# Shaping a minibinder against a Leptospira head-tail adaptor protein

The target is a head-tail adaptor protein from Leptospira, or possibly one domain of it.

Target sequence: MVPFEILRPVYNVADSSLDEERSEHITIFAESWKPKTRIRNSDNGIAYTTIYAVILPNEDIRPTDLIKWPQGISKEDFAIRGRYLSILYFYPAPDANQNVHHIEIEG

Starting design, a 63-residue minibinder: SAEVYARLVANHLRLVRRFEGDDLRYDAGRLSRQEYLERARRYGESTQRFIREAPRVIREAAQ

Modelled complex:
Amino acid sequence: MVPFEILRPVYNVADSSLDEERSEHITIFAESWKPKTRIRNSDNGIAYTTIYAVILPNEDIRPTDLIKWPQGISKEDFAIRGRYLSILYFYPAPDANQNVHHIEIEG
Amino acid sequence: SAEVYARLVANHLRLVRRFEGDDLRYDAGRLSRQEYLERARRYGESTQRFIREAPRVIREAAQ
């Protein structure tokens, strides 16, 4: 399993901007993550990249959390070139007994 | 048109705000983890539907 960095955001009420100082920086654990190439279903067919992750079932990941990107870089590098991605796909996948087996996210 | 797009965004924002309420209930202990994840799953499905439909609505409004 691998560490997976997220931000639990707090937003300013007046303008909905991110209040990073009050936001919570959280490390959870994933089975894996990888970039995926997607094709926008538009007239142009423009390609774009998302981050797909398989999160361990007991991790407190929420669909309103932000993914830190890139993963696996230092705090110093993240301060320079890091960014926050919205989770656009959130699926707690069941096992045969309908318990959560893993949580799939993409953002 | 900008008005059609604005309505689509407003509808999605209502769904977002509803789920923010579910986050608060979960933090307050008023939802079990199983209940919370089921609501999170439904929110994720709605978000995927919105993302799929928004480009089509924009194209149709521009015609």

The site combines target strands, carrying L88 through P92 and I103, with loops that include P57 through D60 and R62 through T64. The binder meets it with two helices. Every structure and binding outcome here is computed, not measured. Each mutant is built on the running best and compared with it, beginning with the starting design.

## R33H+L37F+A40V

What do three substitutions in binder helix 2 do together?

Prediction: This mutant is expected to be a much weaker binder. Originally, R33 hydrogen-bonds to the target backbone at P57 and E59, L37 rests on target F90 and P92, and A40 fits against P63 and F90. The mutant has no reliable bound structure. Lost hydrogen bonds or crowding could be responsible, but this mutant cannot separate the substitutions.

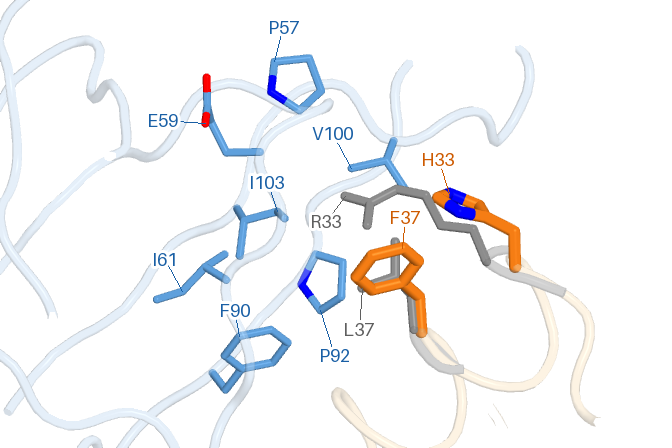
R33H and L37F overlaid on the earlier pose near P57, E59, F90 and P92, with old side chains gray, new ones orange and target residues blue. Here and below, any dashes link polar atoms that lie close in one sampled model; the text follows the consensus of the predictions, so the two can differ.

## Q48N

Can this helix 2 amide be one carbon shorter?

Prediction: Shortening it is expected to give a weaker binder. Q48 hydrogen-bonds to the backbone of target L88 and lies against Y89. With asparagine, the binder's placement becomes uncertain, perhaps because the amide no longer reaches the strand.

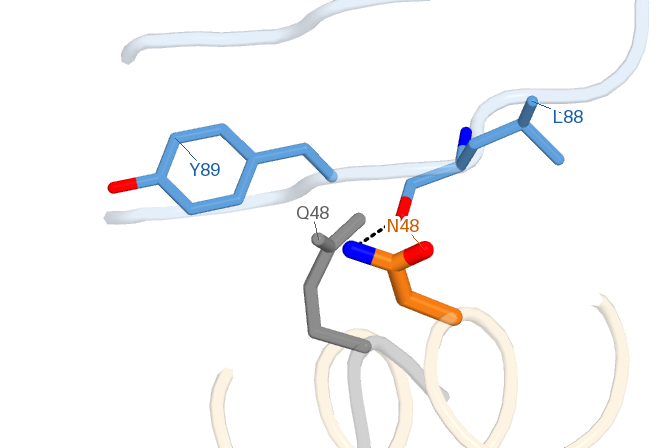
Q48N beside target L88 and Y89.

## D23S

How does serine compare with aspartate in helix 1?

Prediction: A weaker binder is expected. D23 forms a hydrogen bond with target T64, whereas the mutant cannot be placed with confidence. Serine can hydrogen-bond too, but may be too short to do so here.

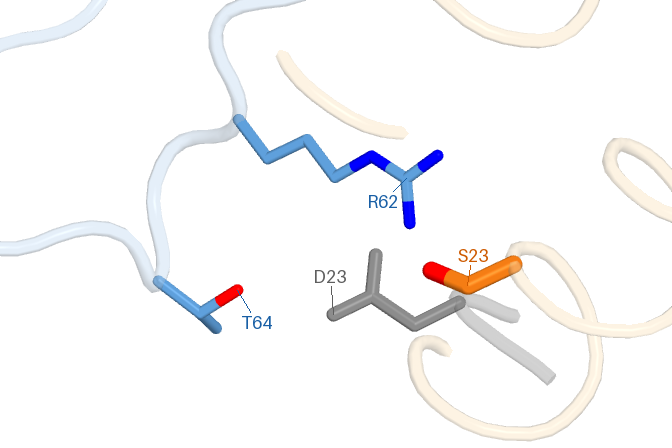
D23S beside target R62 and T64.

## L37K

What follows when this helix 2 leucine becomes lysine?

Prediction: L37K is expected to be a much weaker binder. Leucine covers target F90 and P92, and no dependable complex emerges with lysine. Those nonpolar rings would offer a charged group little compensation for leaving water.

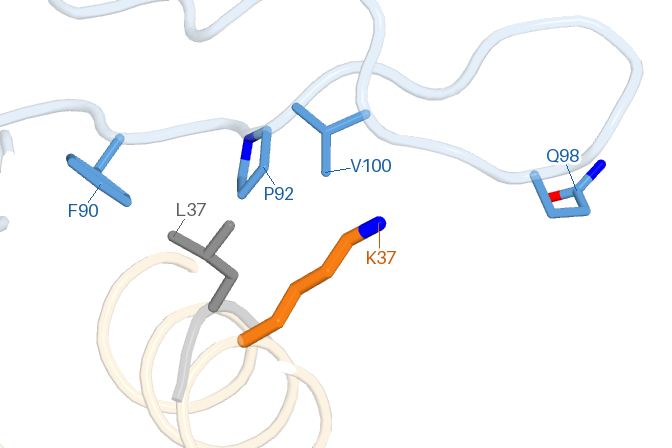
L37K overlaid on the earlier pose near target F90, P92, Q98 and V100.

## R33H

What does histidine at position 33 do alone?

Prediction: It is expected to make a much weaker binder. R33 lies against target N58 while bonding to the backbone of P57 and E59; with histidine, the binding mode is unresolved. Arginine's long reach and hydrogen-bond donors probably suit the loop's carbonyls. This substitution could account for the earlier triple mutant's loss, though that does not show L37F or A40V to be harmless.

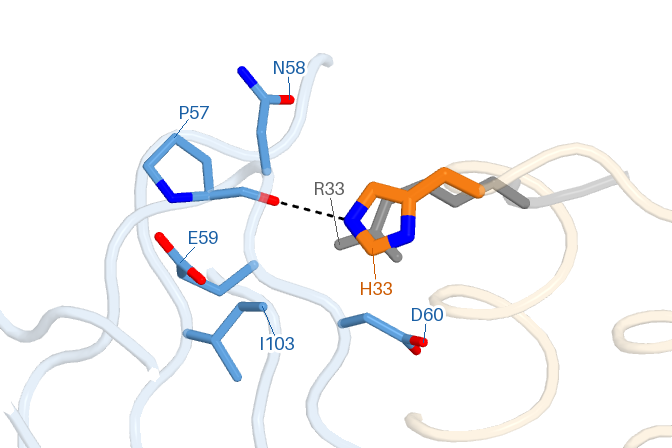
R33H beside the target loop from P57 to D60.

## Q48M

Can methionine stand in for glutamine?

Prediction: The mutant is expected to be a weaker binder. Methionine is long enough to follow glutamine's path along target Y89, but cannot donate a hydrogen bond to the L88 backbone. Its complex is uncertain, suggesting that length alone is insufficient.

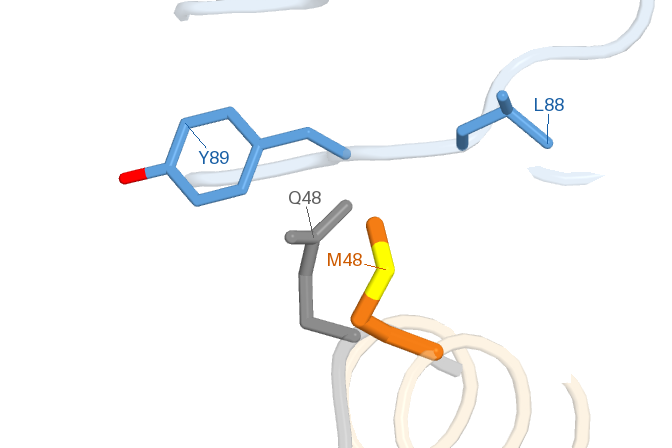
Q48M beside target L88 and Y89.

## R33W+L37I+Q48V

How does helix 2 respond to these three hydrophobic residues?

Prediction: Together they are expected to yield a much weaker binder, with no trustworthy placement. The substitutions remove the arginine and glutamine that bond to the target backbone, and reshape the side chain over target F90 and P92. Any of these could contribute.

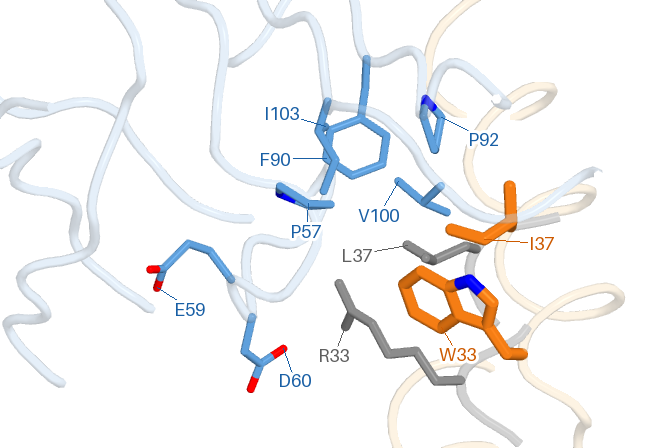
R33W and L37I near target P57, E59, F90 and P92.

## Q48K

What about lysine at position 48?

Prediction: Here a weaker binder is expected. Glutamine's contacts with target L88 and Y89 give way to an ill-defined complex. Lysine is long and donates hydrogen bonds, so the site appears to need something more specific, plausibly a neutral, flat amide.

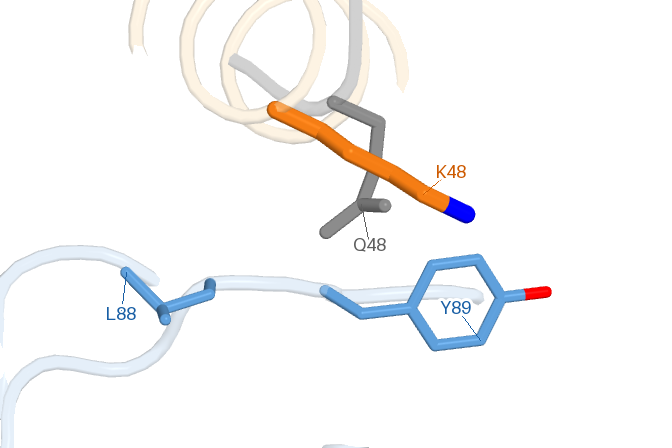
Q48K beside target L88 and Y89.

## Y26A

What happens when a helix 1 tyrosine is trimmed to alanine?

Prediction: Y26A is expected to be a much weaker binder. Y26 only grazes target D60 and R62, yet without it the binder has no convincing position. Such light contacts do not explain the loss. The ring may support neighboring side chains or the binder's fold.

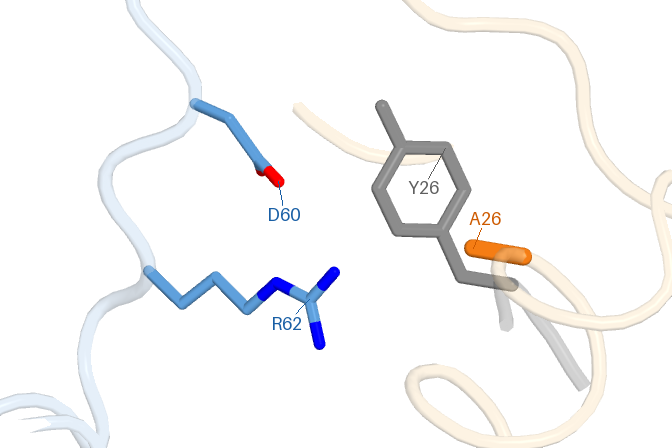
Y26A near target D60 and R62.

## V16T

Does exchanging a methyl group for a hydroxyl matter in helix 1?

Prediction: This mutant is expected to be a stronger binder. Neither valine nor the similarly shaped threonine keeps a steady contact with the target, so contacts offer no explanation, and the effect may be indirect. V16T is carried forward as the running best.

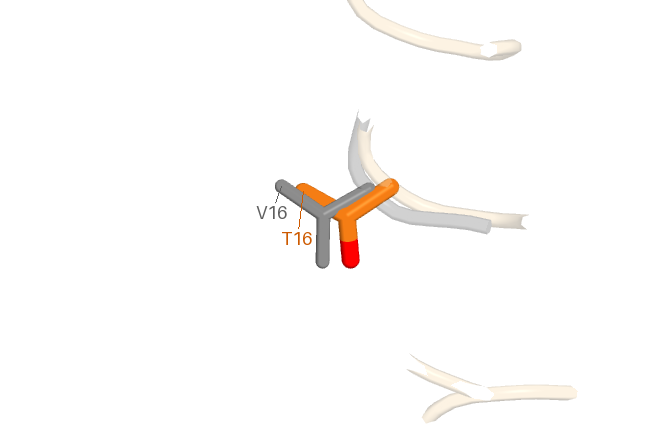
V16T, with no target residue close enough to be drawn.

## Q48L

How does leucine fare at position 48?

Prediction: Leucine is expected to make a weaker binder than the running best. The hydrogen bond to the target L88 backbone disappears, and L48 only brushes L88 and Y89. Binder L37 gains contact with target V100, apparently too little to compensate.

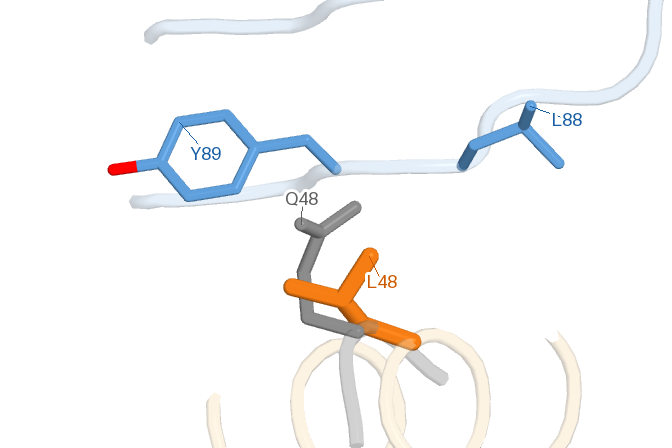
Q48L beside target L88 and Y89.

## R33Y

Can tyrosine take arginine's place?

Prediction: The expected result is a much weaker binder. Arginine's bonds to target P57 and E59 give way to an unsettled binding mode. Like histidine, tyrosine has a hydrogen-bond donor on a rigid ring, which probably cannot reproduce arginine's fit to the loop.

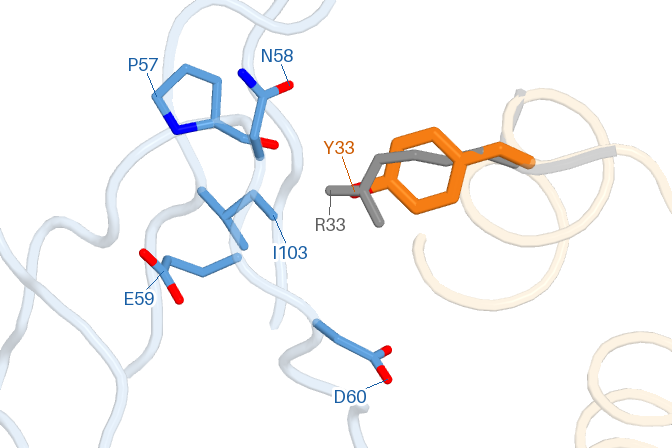
R33Y overlaid on the earlier pose near target P57 through D60.

## T47Q

What does a longer polar residue do at this helix 2 position?

Prediction: T47Q is expected to be a much weaker binder. Threonine makes only light contact with target L88, and the mutant has no reliable placement. That contact says little about the cause, though glutamine may crowd a space suited to a compact residue.

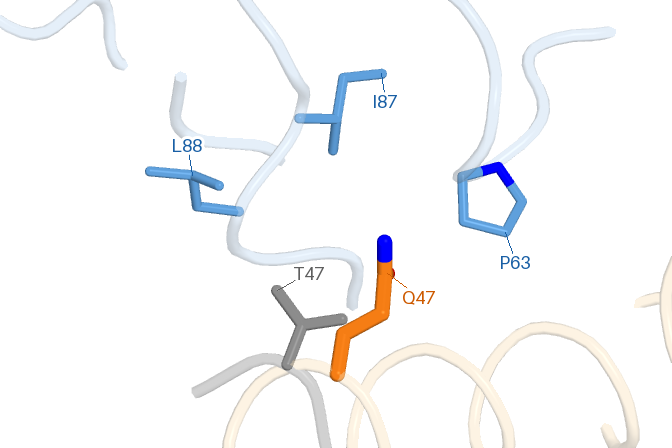
T47Q near target P63, I87 and L88.

## Q48V

What does valine do here as a single substitution?

Prediction: A much weaker binder is expected. Glutamine bonds to target L88 and leans on Y89, whereas valine leaves the complex in doubt. Valine lacks both the reach and the amide, and its branching near the backbone is less favorable in a helix.

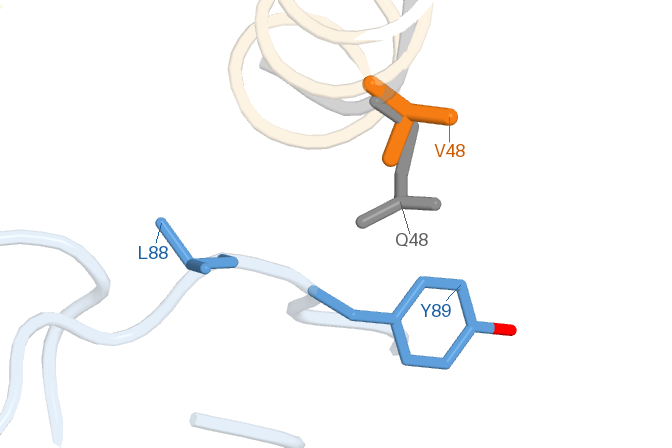
Q48V beside target L88 and Y89.

## D23N

What changes when aspartate becomes its amide?

Prediction: D23N is expected to be a much stronger binder. Both residues hydrogen-bond to target T64, so no new partner explains the gain. Asparagine keeps the reach that serine lacks while dropping a charge that may be costly to bury; it can also donate hydrogen bonds. The running best is now V16T+D23N.

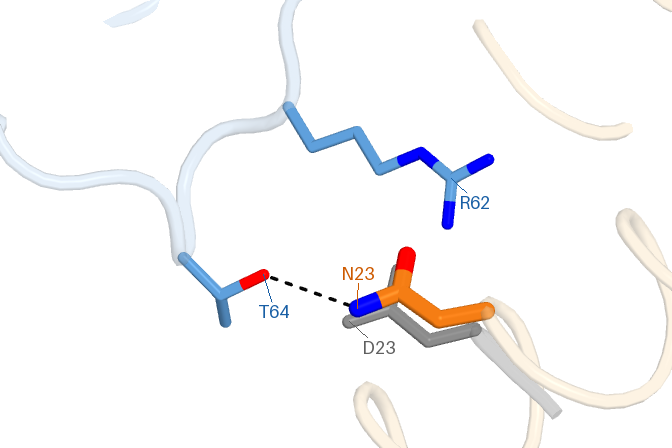
D23N beside target R62 and T64.

## F19L+P55G+R56E

What comes of one substitution in helix 1 and two in helix 2?

Prediction: The combination is expected to be a stronger binder. F19 lies against target P63 and T64, while the smaller L19 keeps only P63. Positions 55 and 56 have no lasting target contact before or after. Leucine may fit more easily, or removing proline and reversing a charge may relax helix 2, but none can be credited individually. All three join the running best.

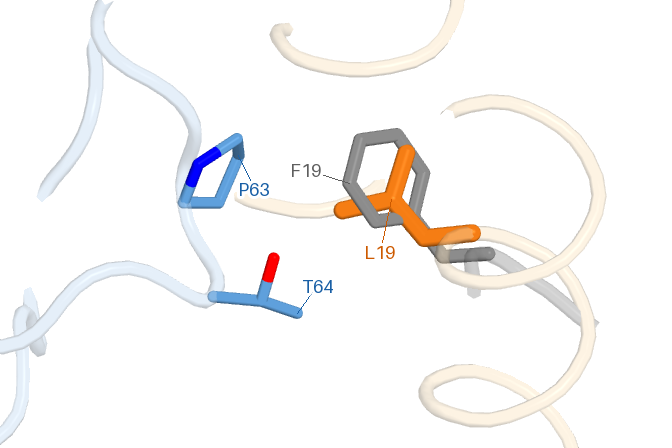
F19L beside target P63 and T64.

## Y26W

How does a larger ring behave at position 26?

Prediction: Y26W is expected to bind about as well as the running best. Where tyrosine skims target D60 and R62, tryptophan hydrogen-bonds to D60, without a clear benefit. Taken with Y26A, this suggests that bulk matters more than that bond. Y26 stays.

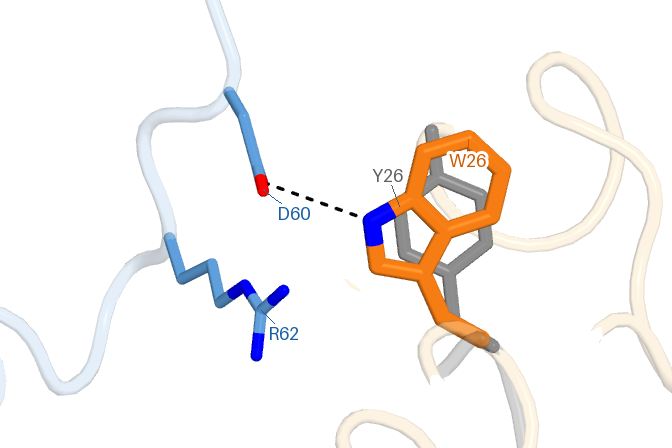
Y26W near target D60 and R62.

## E20D+R33F+R59H

What is the effect of these substitutions across both helices?

Prediction: This mutant is expected to be a much weaker binder. F33 loses arginine's backbone bonds and merely grazes target P57, N58 and E59. D20, like E20, only brushes target T64, and H59 loses a faint contact with target N41. Binder L37 gains contact with target F90. Earlier results make R33F the likeliest cause, although it is not isolated.

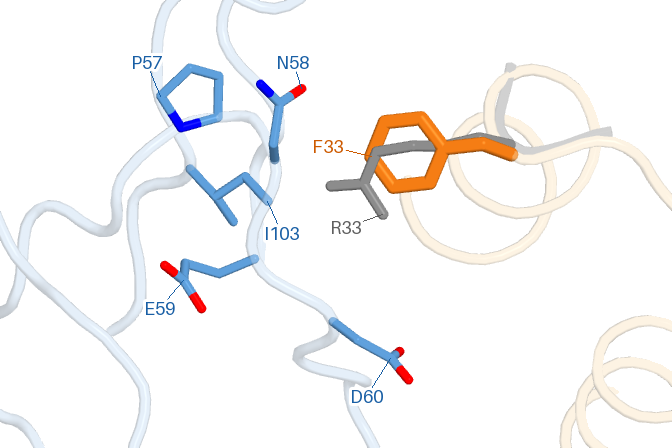
R33F beside the target loop from P57 to D60.

## N23Q+D27Y+R33N

What happens when these three polar residues change at once?

Prediction: A much weaker binder is expected, with no dependable bound structure. In the running best, N23 bonds to target T64, D27 forms a salt bridge with target R62, and R33 holds the loop backbone. The substitutions lengthen the first, remove the second's charge and shorten the third, so their effects cannot be separated.

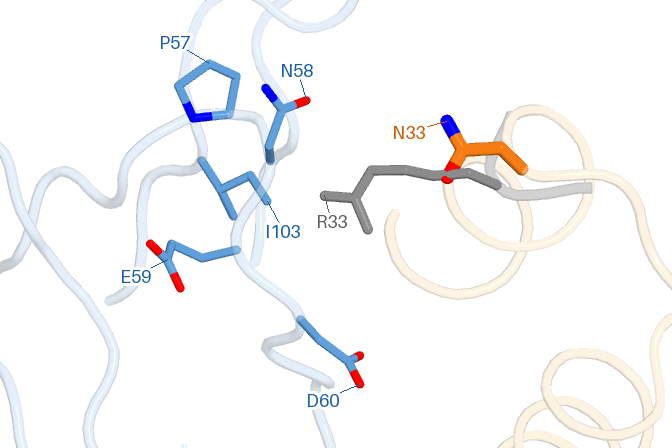
R33N overlaid on the earlier pose near target P57 through D60.

## The final design

The best design overall is V16T+F19L+D23N+P55G+R56E. It is expected to be a much stronger binder than the starting design, and its interface is predicted with confidence.

Final sequence: SAEVYARLVANHLRLTRRLEGDNLRYDAGRLSRQEYLERARRYGESTQRFIREAGEVIREAAQ

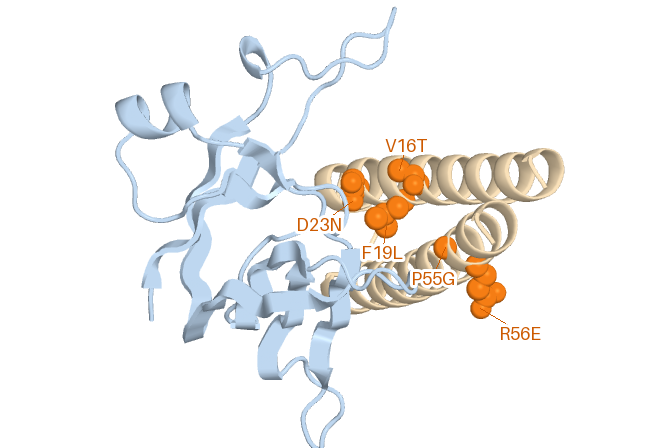
The final complex, with the target pale blue, the binder pale orange and side chains that differ from the start as orange spheres.

## What this target wants from a binder

The predictions favor precisely placed polar side chains: arginine at binder position 33 for the backbone of target P57 and E59, glutamine at 48 for the backbone of L88, and neutral asparagine at 23 for T64. D27 pairs with target R62, though it is never changed alone.

Between these anchors, the modelled interface rests on close packing. Binder L19, A40 and Y43 surround target P63, with A40 also meeting F90. Binder Y36 lies against target R62, R41 against Y91 and P92, and T47 and I51 against L88. Most of these preferences remain untested individually.

The predictions also favor a large aromatic residue at 26, compact threonine at 47, and leucine over lysine at 37, although L37 is not among the final design's steady contacts. Threonine at 16 is favored without touching the target. They argue against rings at 33, serine at 23, alanine at 26, glutamine at 47 and every replacement tried for Q48, especially valine.